# Reading a binder interface on an HPr family phosphocarrier protein

The binder covers one continuous face of its target, built from two helices, the edge of a strand and the loops beside them. The middle of that face is greasy, while its rim is polar and carries positive charge. The target is an HPr family phosphocarrier protein from Candidatus Egerieicola, and HPr proteins are best known for relaying phosphate during bacterial sugar uptake. The binder is a minibinder of 67 residues.

Target sequence: MHRYQVLFKDTKDVSDFVNIAMEYSMDMDIVLQRQMVDGKSFLGIASLLSRYRSEPLCLACAEKNPEFERRITRFLAA
Starting binder sequence: NPKLDRLLEQGDFPGARQEIFNYMKRLFAQDPENPLSDAEIQEFVDLVGDAIIEFDTRMVRLRAAAS

Predicted structure:
């Protein structure tokens, strides 16, 4: 598992992220606290934002893909 | 969520909003130490439900066209 901290400011950020993630076949999960949603699910990720706005989320990818990493750079928390 | 996908395929947007509500209720029931009230869930659905419906309708239609 390859893990990243991601931060989404609003549902537009989630939309942009999911559009990128949908281009890759690898399994992805977004994890926060005890909750896990599909990393390619707009509904799932947006639902987490309803309660945990402005908190970094954990993105877990089954594979390491440098192109994917480059494309999601603007969502990565420092 | 296959139920949401079917509702969107059928154009049943009131049903889709209800399923979004039901999904959120199930999601936050997994963590009973941090519940959302029905009112809080409805507020979220009112705020962003249309954006979810628009996005997921597009995804459903793209998958159908690809098959």
């Amino acid at each position: 598992m390859h893990r990243y901290q991601v931060l989404f400011k609003d549902t537009k950020d989630v939309s942009d992220f999911v559009n990128i993630a949908m281009e890759y076949s690898m399994d992805m999960d977004i994890v926060l606290q005890r909750q896990m949603v599909d990393g390619k699910s707009f509904l799932g990720i947006a639902s987490l934002l309803s309660r945990y706005r402005s908190e970094p989320l954990c993105l877990a990818c089954a594979e390491k893909n440098p192109e994917f990493e480059r494309r999601i750079t603007r969502f990565l928390a420092a | 969520n296959p139920k949401l996908d079917r509702l969107l395929e059928q154009g049943d947007f009131p049903g889709a909003r209800q399923e979004i509500f039901n999904y959120m209720k199930r999601l936050f029931a997994q963590d009973p130490e941090n519940p959302l009230s029905d009112a809080e869930i409805q507020e979220f659905v009112d705020l962003v439900g249309d954006a979810i419906i628009e996005f997921d309708t597009r995804m459903v239609r793209l998958r159908a066209a690809a098959s």

On the target, the greasy centre includes V18, F42, L43 and A46. Around it lie the serines S15, S47 and S50, the strand residues Q35, M36 and V37, and two arginines, R34 and R51. The starting binder meets this face with two helices and the loop between them. Its I20, Y23, L27 and F28 come from helix 2, N34, P35 and L36 from the loop, and F44, V48, I52 and F55 from helix 3.

All the structures and binding outcomes below are computed, not measured. Whether any of these designs binds in reality is unknown.

Each candidate alters the baseline, meaning the best design so far. At first, that is the starting binder.

## P2K and L36I

Q: The binder's P2, in helix 1, has no steady contact with the target. Its L36, in the loop, lies against the target's R51. Is the pair P2K and L36I predicted to be deleterious to binding of the target?

A: No; it is predicted to be advantageous, by a plain margin. Both replacements join the baseline. The contacts don't explain the gain: K2 still meets nothing steadily, and I36 only grazes R51, although the binder's M24 now rests on the target's S47. The two changes came together, so neither can claim the credit.

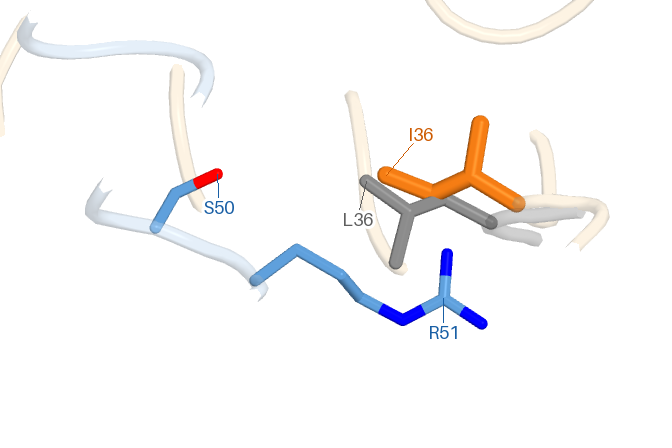
Close-up of L36I near the target's S50 and R51, with the old side chain in gray, the new one in orange and the target's residues in blue. The close-ups each come from a single predicted structure, whose polar contacts are dashed; the text goes by what most predictions agree on, which may be fewer bonds.

## R63V

Q: R63 sits late in the binder's helix 3, where it makes only slight contact with the target's M22. Would the R63V variant be expected to bind the target less well than the baseline?

A: No, about as well, by prediction. The baseline keeps R63. V63 has no steady contact with the target, so a long charged side chain gives way to a short greasy one at little predicted cost. The likely reason is that there was little contact here to lose.

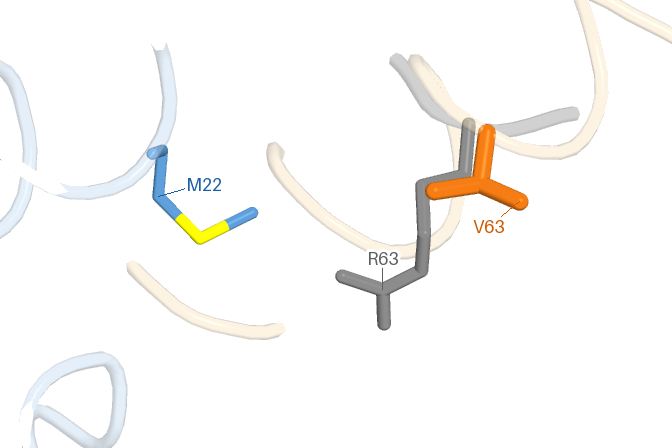
Close-up of R63V near the target's M22.

## Y23F and F28L

Q: Both residues belong to the binder's helix 2. Y23 covers the target's L43 and G44, while F28 lies against Q35, R51 and Y52. In terms of predicted binding, is the variant with Y23F and F28L an improvement or a regression over the baseline?

A: A regression, and a large one, by prediction. The baseline is unchanged. The model doesn't place this variant reliably, so its new contacts can't be read. Y23F removes a hydroxyl and F28L removes an aromatic ring; either loss might matter, and this candidate can't separate them.

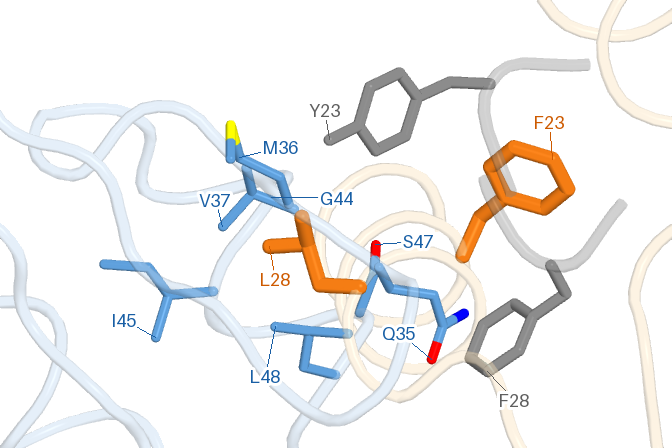
Close-up of Y23F and F28L, laid onto the earlier design's pose, near the target's Q35, M36, V37, G44, I45, S47 and L48.

## F55T and R63Y

Q: The binder's F55, in helix 3, reaches the target's S15, V18, N19 and F42. R63, further along the same helix, just brushes M22. Does combining F55T with R63Y weaken predicted binding?

A: Yes, it does, by a large margin in the prediction. Neither replacement is kept. T55 holds on to F42 alone, while Y63 gains a fuller contact with M22. A plausible reading is that the small T55 gives up more greasy surface than Y63 wins back, though the pair leaves the shares unsettled.

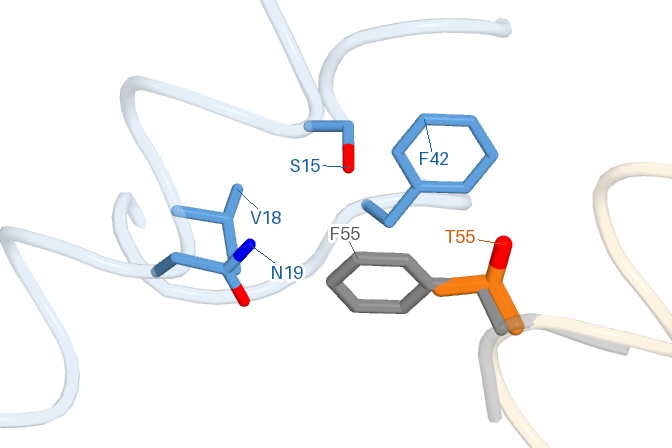
Close-up of F55T near the target's S15, V18, N19 and F42.

## F28L and D31L

Q: F28 returns, still touching the target's Q35, R51 and Y52. Its partner this time is D31, at the start of the binder's loop, which leans on Q35. Is the pair F28L and D31L predicted to be deleterious to binding of the target?

A: Yes, deleterious, and by a large predicted margin. The baseline stands. Again there is no trustworthy placement from which to read new contacts. One replacement removes an aromatic ring and the other a negative charge from a rim that carries arginines, so either could contribute.

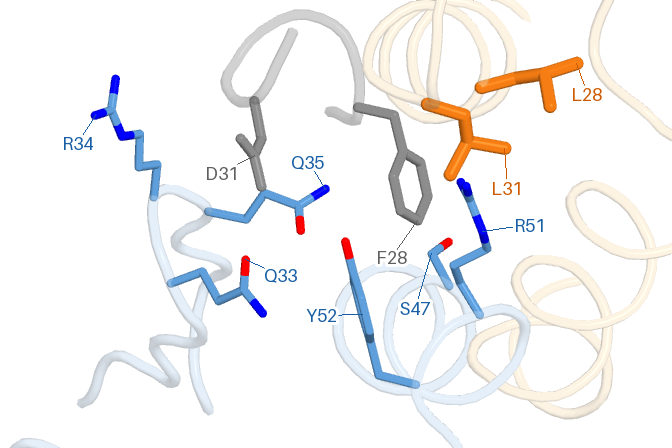
Close-up of F28L and D31L, laid onto the earlier design's pose, near the target's Q33, R34, Q35, S47, R51 and Y52.

## F28Y and Q30E

Q: Now F28, with the same three neighbours, becomes another aromatic residue. Nearby in helix 2, the binder's Q30 has slight contact with the target's R34, Q35 and M36. Would the variant with F28Y and Q30E be expected to bind less well than the baseline?

A: No, about as well, by prediction. The baseline keeps F28 and Q30. Y28 holds all three of F28's contacts, and its side chain adds a hydrogen bond to the backbone of the target's S47. E30 grazes only R34. Elsewhere, I36 settles more firmly on R51 while M24 leaves S47. The result fits the idea that an aromatic ring suits position 28, though a pair can't prove it.

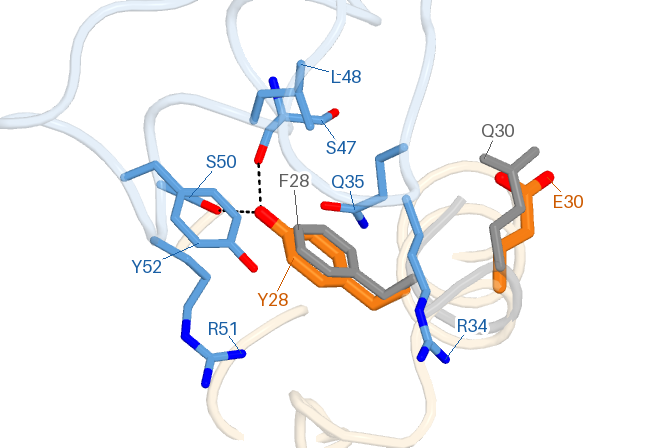
Close-up of F28Y and Q30E near the target's R34, Q35, S47, L48, S50, R51 and Y52.

## F55S

Q: F55 is replaced alone this time. In the baseline it touches the target's S15, V18, N19 and F42. In terms of predicted binding, is the F55S variant an improvement or a regression over the baseline?

A: A regression, again large in the prediction, so F55 stays. S55 keeps only the contact with F42. With no second change to share the blame, the loss belongs to this position. The probable cause is size and polarity: a small polar side chain can't cover the greasy surface that a phenyl ring does.

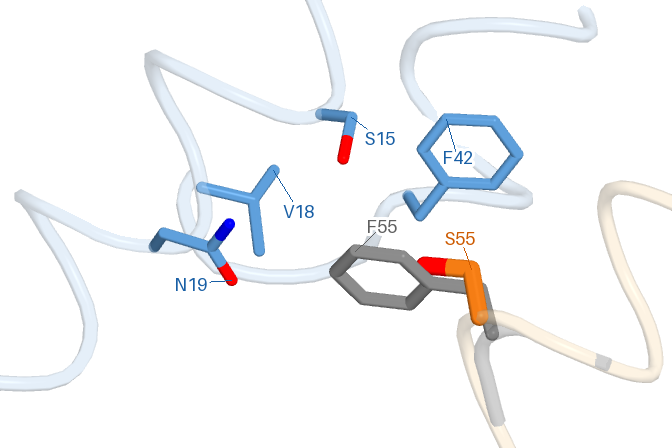
Close-up of F55S near the target's S15, V18, N19 and F42.

## N34D and M59Q

Q: The binder's N34, in the loop, makes light contact with the target's R51 and Y52. M59, in helix 3, makes light contact with N19. Does joining N34D to M59Q weaken predicted binding?

A: No, it strengthens it, by a large margin in the prediction. Both replacements join the baseline. D34 forms a salt bridge with the target's R51, and its backbone hydrogen-bonds to the same residue. Q59 grazes N19 and M22. Around them, N1 reaches L43, I36 lies more fully on R51, and F44 moves from A46 and S47 to R51, while P35 loses its backbone hydrogen bond to R51. Opposite charges meeting at D34 is the likeliest source of the gain, but M59Q was never tested apart from it.

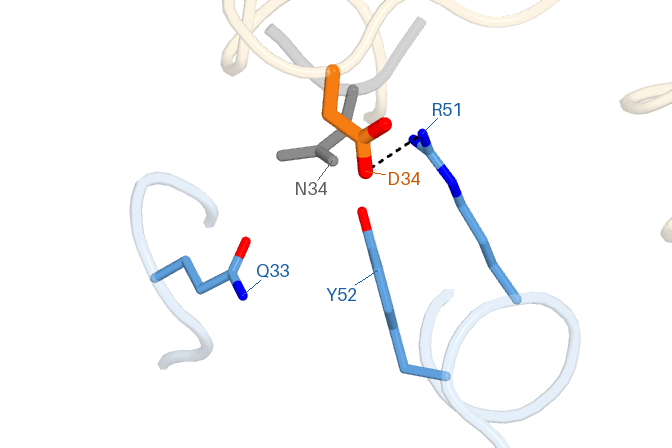
Close-up of N34D near the target's Q33, R51 and Y52.

## L27M

Q: L27, in the binder's helix 2, nestles against the target's Q35, V37 and L48. Is L27M predicted to be deleterious to binding of the target?

A: No, it is predicted to be neutral, and the baseline keeps L27. M27 rests on S47 and L48, and its backbone hydrogen-bonds to Q35. Both side chains are greasy and similar in size, which probably explains why one can stand in for the other.

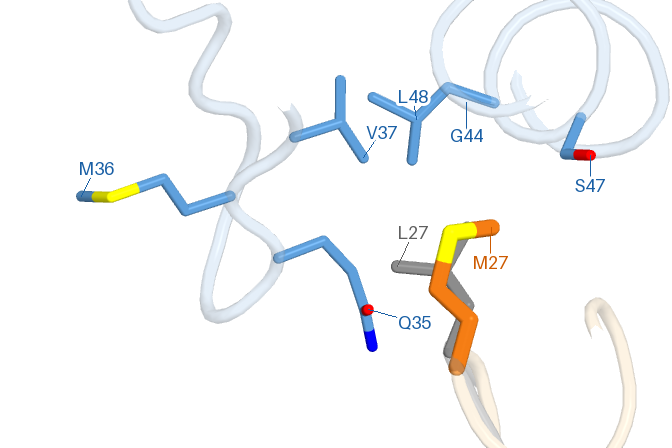
Close-up of L27M near the target's Q35, M36, V37, G44, S47 and L48.

## I36A and I52L

Q: In the binder's loop, I36 lies on the target's R51. In helix 3, I52 sits among F42, L43 and A46. Would the variant with I36A and I52L be expected to bind less well than the baseline?

A: Yes, less well, and by a large predicted margin. The baseline keeps both isoleucines. A36 has only a faint contact with R51, L52 touches the same three residues as before, and the binder's A51 loses F42. The smaller side chain at 36 covers less, which may be part of the cause, but the contacts don't account for so large a drop or divide it between the two.

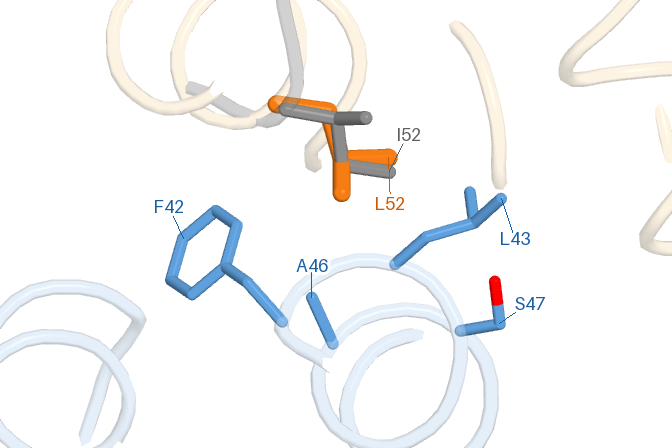
Close-up of I52L near the target's F42, L43, A46 and S47.

## V48I

Q: V48, in the binder's helix 3, touches the target's T11 and S50. In terms of predicted binding, is the V48I variant an improvement or a regression over the baseline?

A: Neither; it is predicted to perform on par, and V48 remains. I48 keeps both contacts and adds A46. The two side chains are both greasy and branched, differing by a little bulk, and that extra bulk seems to be tolerated without being rewarded.

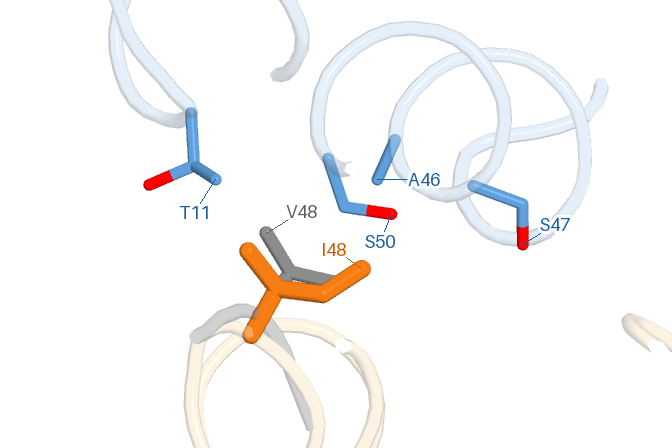
Close-up of V48I near the target's T11, A46, S47 and S50.

## D31Q

Q: In the current baseline, the binder's D31 lies against the target's R34. Does D31Q weaken predicted binding?

A: Yes, it does, by a large margin in the prediction, and D31 stays. Q31 is hardly idle: it rests on Q35 and hydrogen-bonds to the target's Y52. F28 also gains S47 and Y52, and P35 regains its backbone hydrogen bond to R51. Against that, N1 loses L43, L27 loses L48 and F44 loses R51. The likely reason is charge, since glutamine can't offer R34 the negative charge that aspartate does.

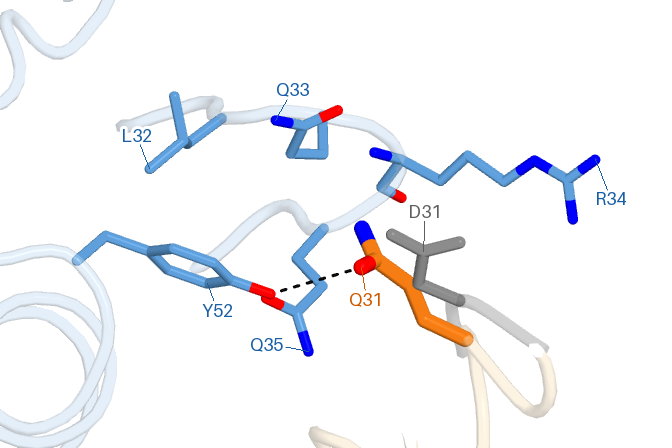
Close-up of D31Q near the target's L32, Q33, R34, Q35 and Y52.

## L27S and D31T

Q: Here the binder's L27, on the target's Q35, V37 and L48, changes together with D31, on R34. Is the pair L27S and D31T predicted to be deleterious to binding of the target?

A: Yes, deleterious, by a large predicted margin. The baseline is unchanged. S27 is left with a backbone hydrogen bond to Q35, and T31 hydrogen-bonds to Q35 as well. D34 loses its backbone hydrogen bond to R51, though its neighbour P35 gains one. Losing the acid at 31 was costly by itself in D31Q, so it may explain much of this result; S27 gives up greasy contact too, but its share is unknown.

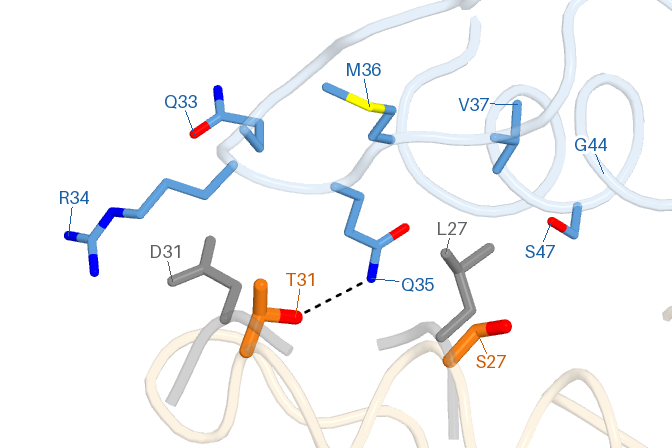
Close-up of L27S and D31T near the target's Q33, R34, Q35, M36, V37, G44 and S47.

## F55Y and D56W

Q: F55, with its contacts to the target's S15, V18, N19 and F42, now becomes another aromatic residue. Beside it in helix 3, D56 has slight contact with F42 and L43. Would the variant with F55Y and D56W be expected to bind less well than the baseline?

A: Yes, less well, with a large predicted loss. Neither replacement is adopted. Y55 touches S15 and F42 and hydrogen-bonds to N19, but no longer reaches V18. W56 rests on L43, while N1 loses L43, L27 loses Q35 and A51 loses F42. The bulk of tryptophan may disturb its surroundings, or the added hydroxyl at 55 may be unwelcome; the pair leaves this open.

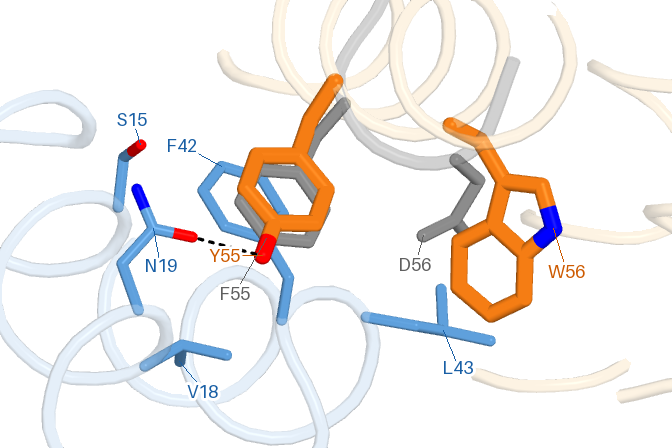
Close-up of F55Y and D56W near the target's S15, V18, N19, F42 and L43.

## P35D and I52Y

Q: The binder's P35 has a light contact with the target's R51, and its I52 touches F42, L43 and A46. In terms of predicted binding, is the variant with P35D and I52Y an improvement or a regression over the baseline?

A: A regression, a large one by prediction. P35 and I52 stay. D35 has no steady contact, and the binder's new tyrosine at 52 keeps F42 and L43 but loses A46. Q30 gains contacts with Q35 and M36, yet I20 loses L43, L27 loses Q35, and D34 trades its backbone hydrogen bond to R51 for a hydrogen bond to Q35. A larger, more polar side chain may suit the greasy site at 52 poorly, though P35D could share the blame.

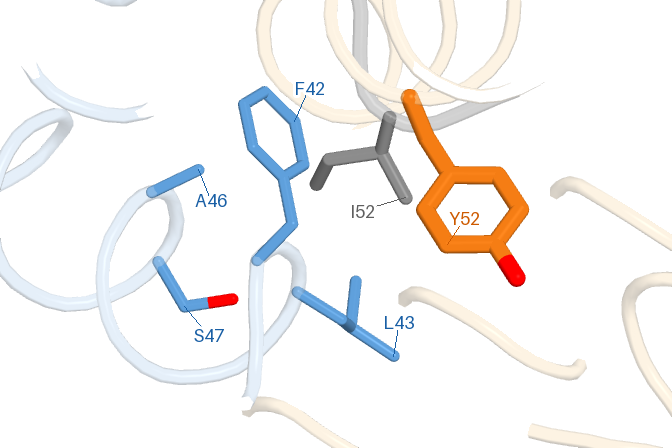
Close-up of I52Y near the target's F42, L43, A46 and S47.

## Q30N and F55E

Q: Q30 makes slight contact with the target's R34, Q35 and M36, and F55 again covers S15, V18, N19 and F42. Does combining Q30N with F55E weaken predicted binding?

A: Yes, it does, by a plain margin in the prediction. The baseline holds. N30 has no steady contact. E55 hydrogen-bonds to S15 and still touches F42, but V18 and N19 are given up, and L27 loses L48. A charged side chain is probably a poor match for the greasy part of this site, which agrees with the loss seen for F55S alone.

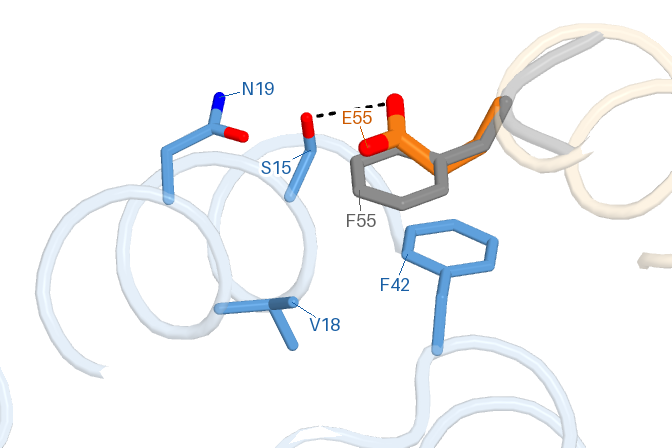
Close-up of F55E near the target's S15, V18, N19 and F42.

## F44N

Q: F44, at the binder's helix 3, lies over the target's S50 and R51. Is F44N predicted to be deleterious to binding of the target?

A: No; it is predicted to be advantageous, by a plain margin, and N44 joins the baseline. N44 keeps contact with S50 and R51 and adds a hydrogen bond to S50. F28 also gains S47, and P35 regains its backbone hydrogen bond to R51. The probable reason is polarity: an amide suits a serine and an arginine better than a greasy ring does.

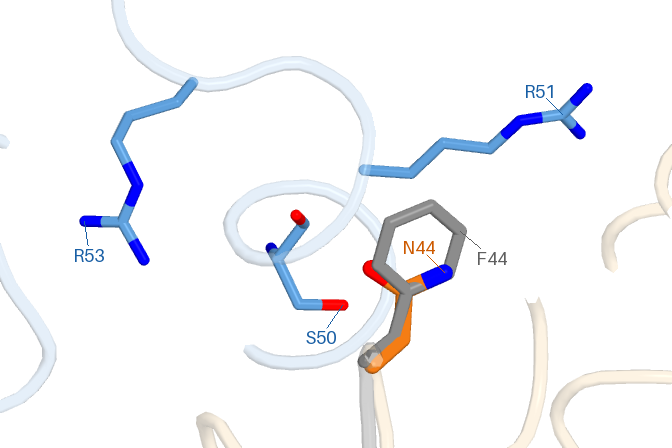
Close-up of F44N near the target's S50, R51 and R53.

## I20A

Q: I20, in the binder's helix 2, rests on the target's L43. Would the I20A variant be expected to bind the target less well than the baseline?

A: No, about as well, by prediction, so I20 stays. A20 has only a faint contact with L43. Since trimming the side chain costs little, this contact probably contributes little.

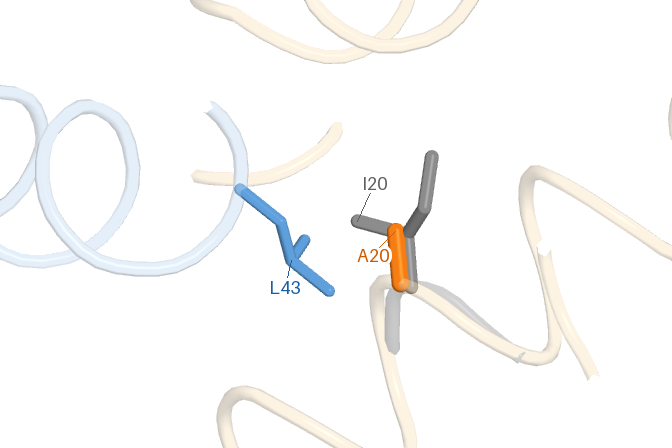
Close-up of I20A near the target's L43.

## The best design

The best design overall is the baseline as F44N left it. It carries P2K, L36I, N34D, M59Q and F44N, and its predicted binding is far better than that of the starting binder.

Final binder sequence: NKKLDRLLEQGDFPGARQEIFNYMKRLFAQDPEDPISDAEIQENVDLVGDAIIEFDTRQVRLRAAAS

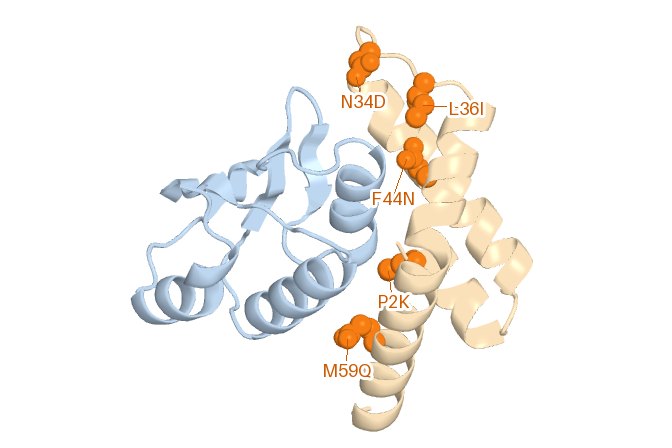
The whole final complex, with the target in pale blue, the binder in pale orange and the side chains that differ from the start as orange spheres.

## What this target wants from a binder

The predictions favor a greasy core with a polar, acidic rim. At the core, position 55 is the clearest case: it wants phenylalanine, which reaches the target's S15, V18, N19 and F42. Serine alone was costly there, and threonine, tyrosine and glutamate each fared worse in pairs. Position 52 seems to want isoleucine against F42, L43 and A46, although leucine and tyrosine were tried only alongside other changes.

Position 28 appears to want an aromatic ring. Tyrosine was tolerated there, while leucine appeared in two poor pairs. Position 27 accepts leucine or methionine, and position 48 accepts valine or isoleucine. Position 20 can shrink to alanine, and position 63 can lose its charge, with little predicted effect.

At the rim, charge matters. Position 31 wants aspartate, which forms a salt bridge with the target's R34 in the final model; glutamine alone was costly. Aspartate at 34 pairs with R51 and probably helps, with the reservation that it arrived together with M59Q. At 44, next to S50 and R51, asparagine is favored over phenylalanine.

What to avoid, then, is a small or polar side chain in place of F55, or the loss of the acid facing R34. New hydrogen bonds are no guarantee either: D31Q gained one and was still predicted to bind far less well.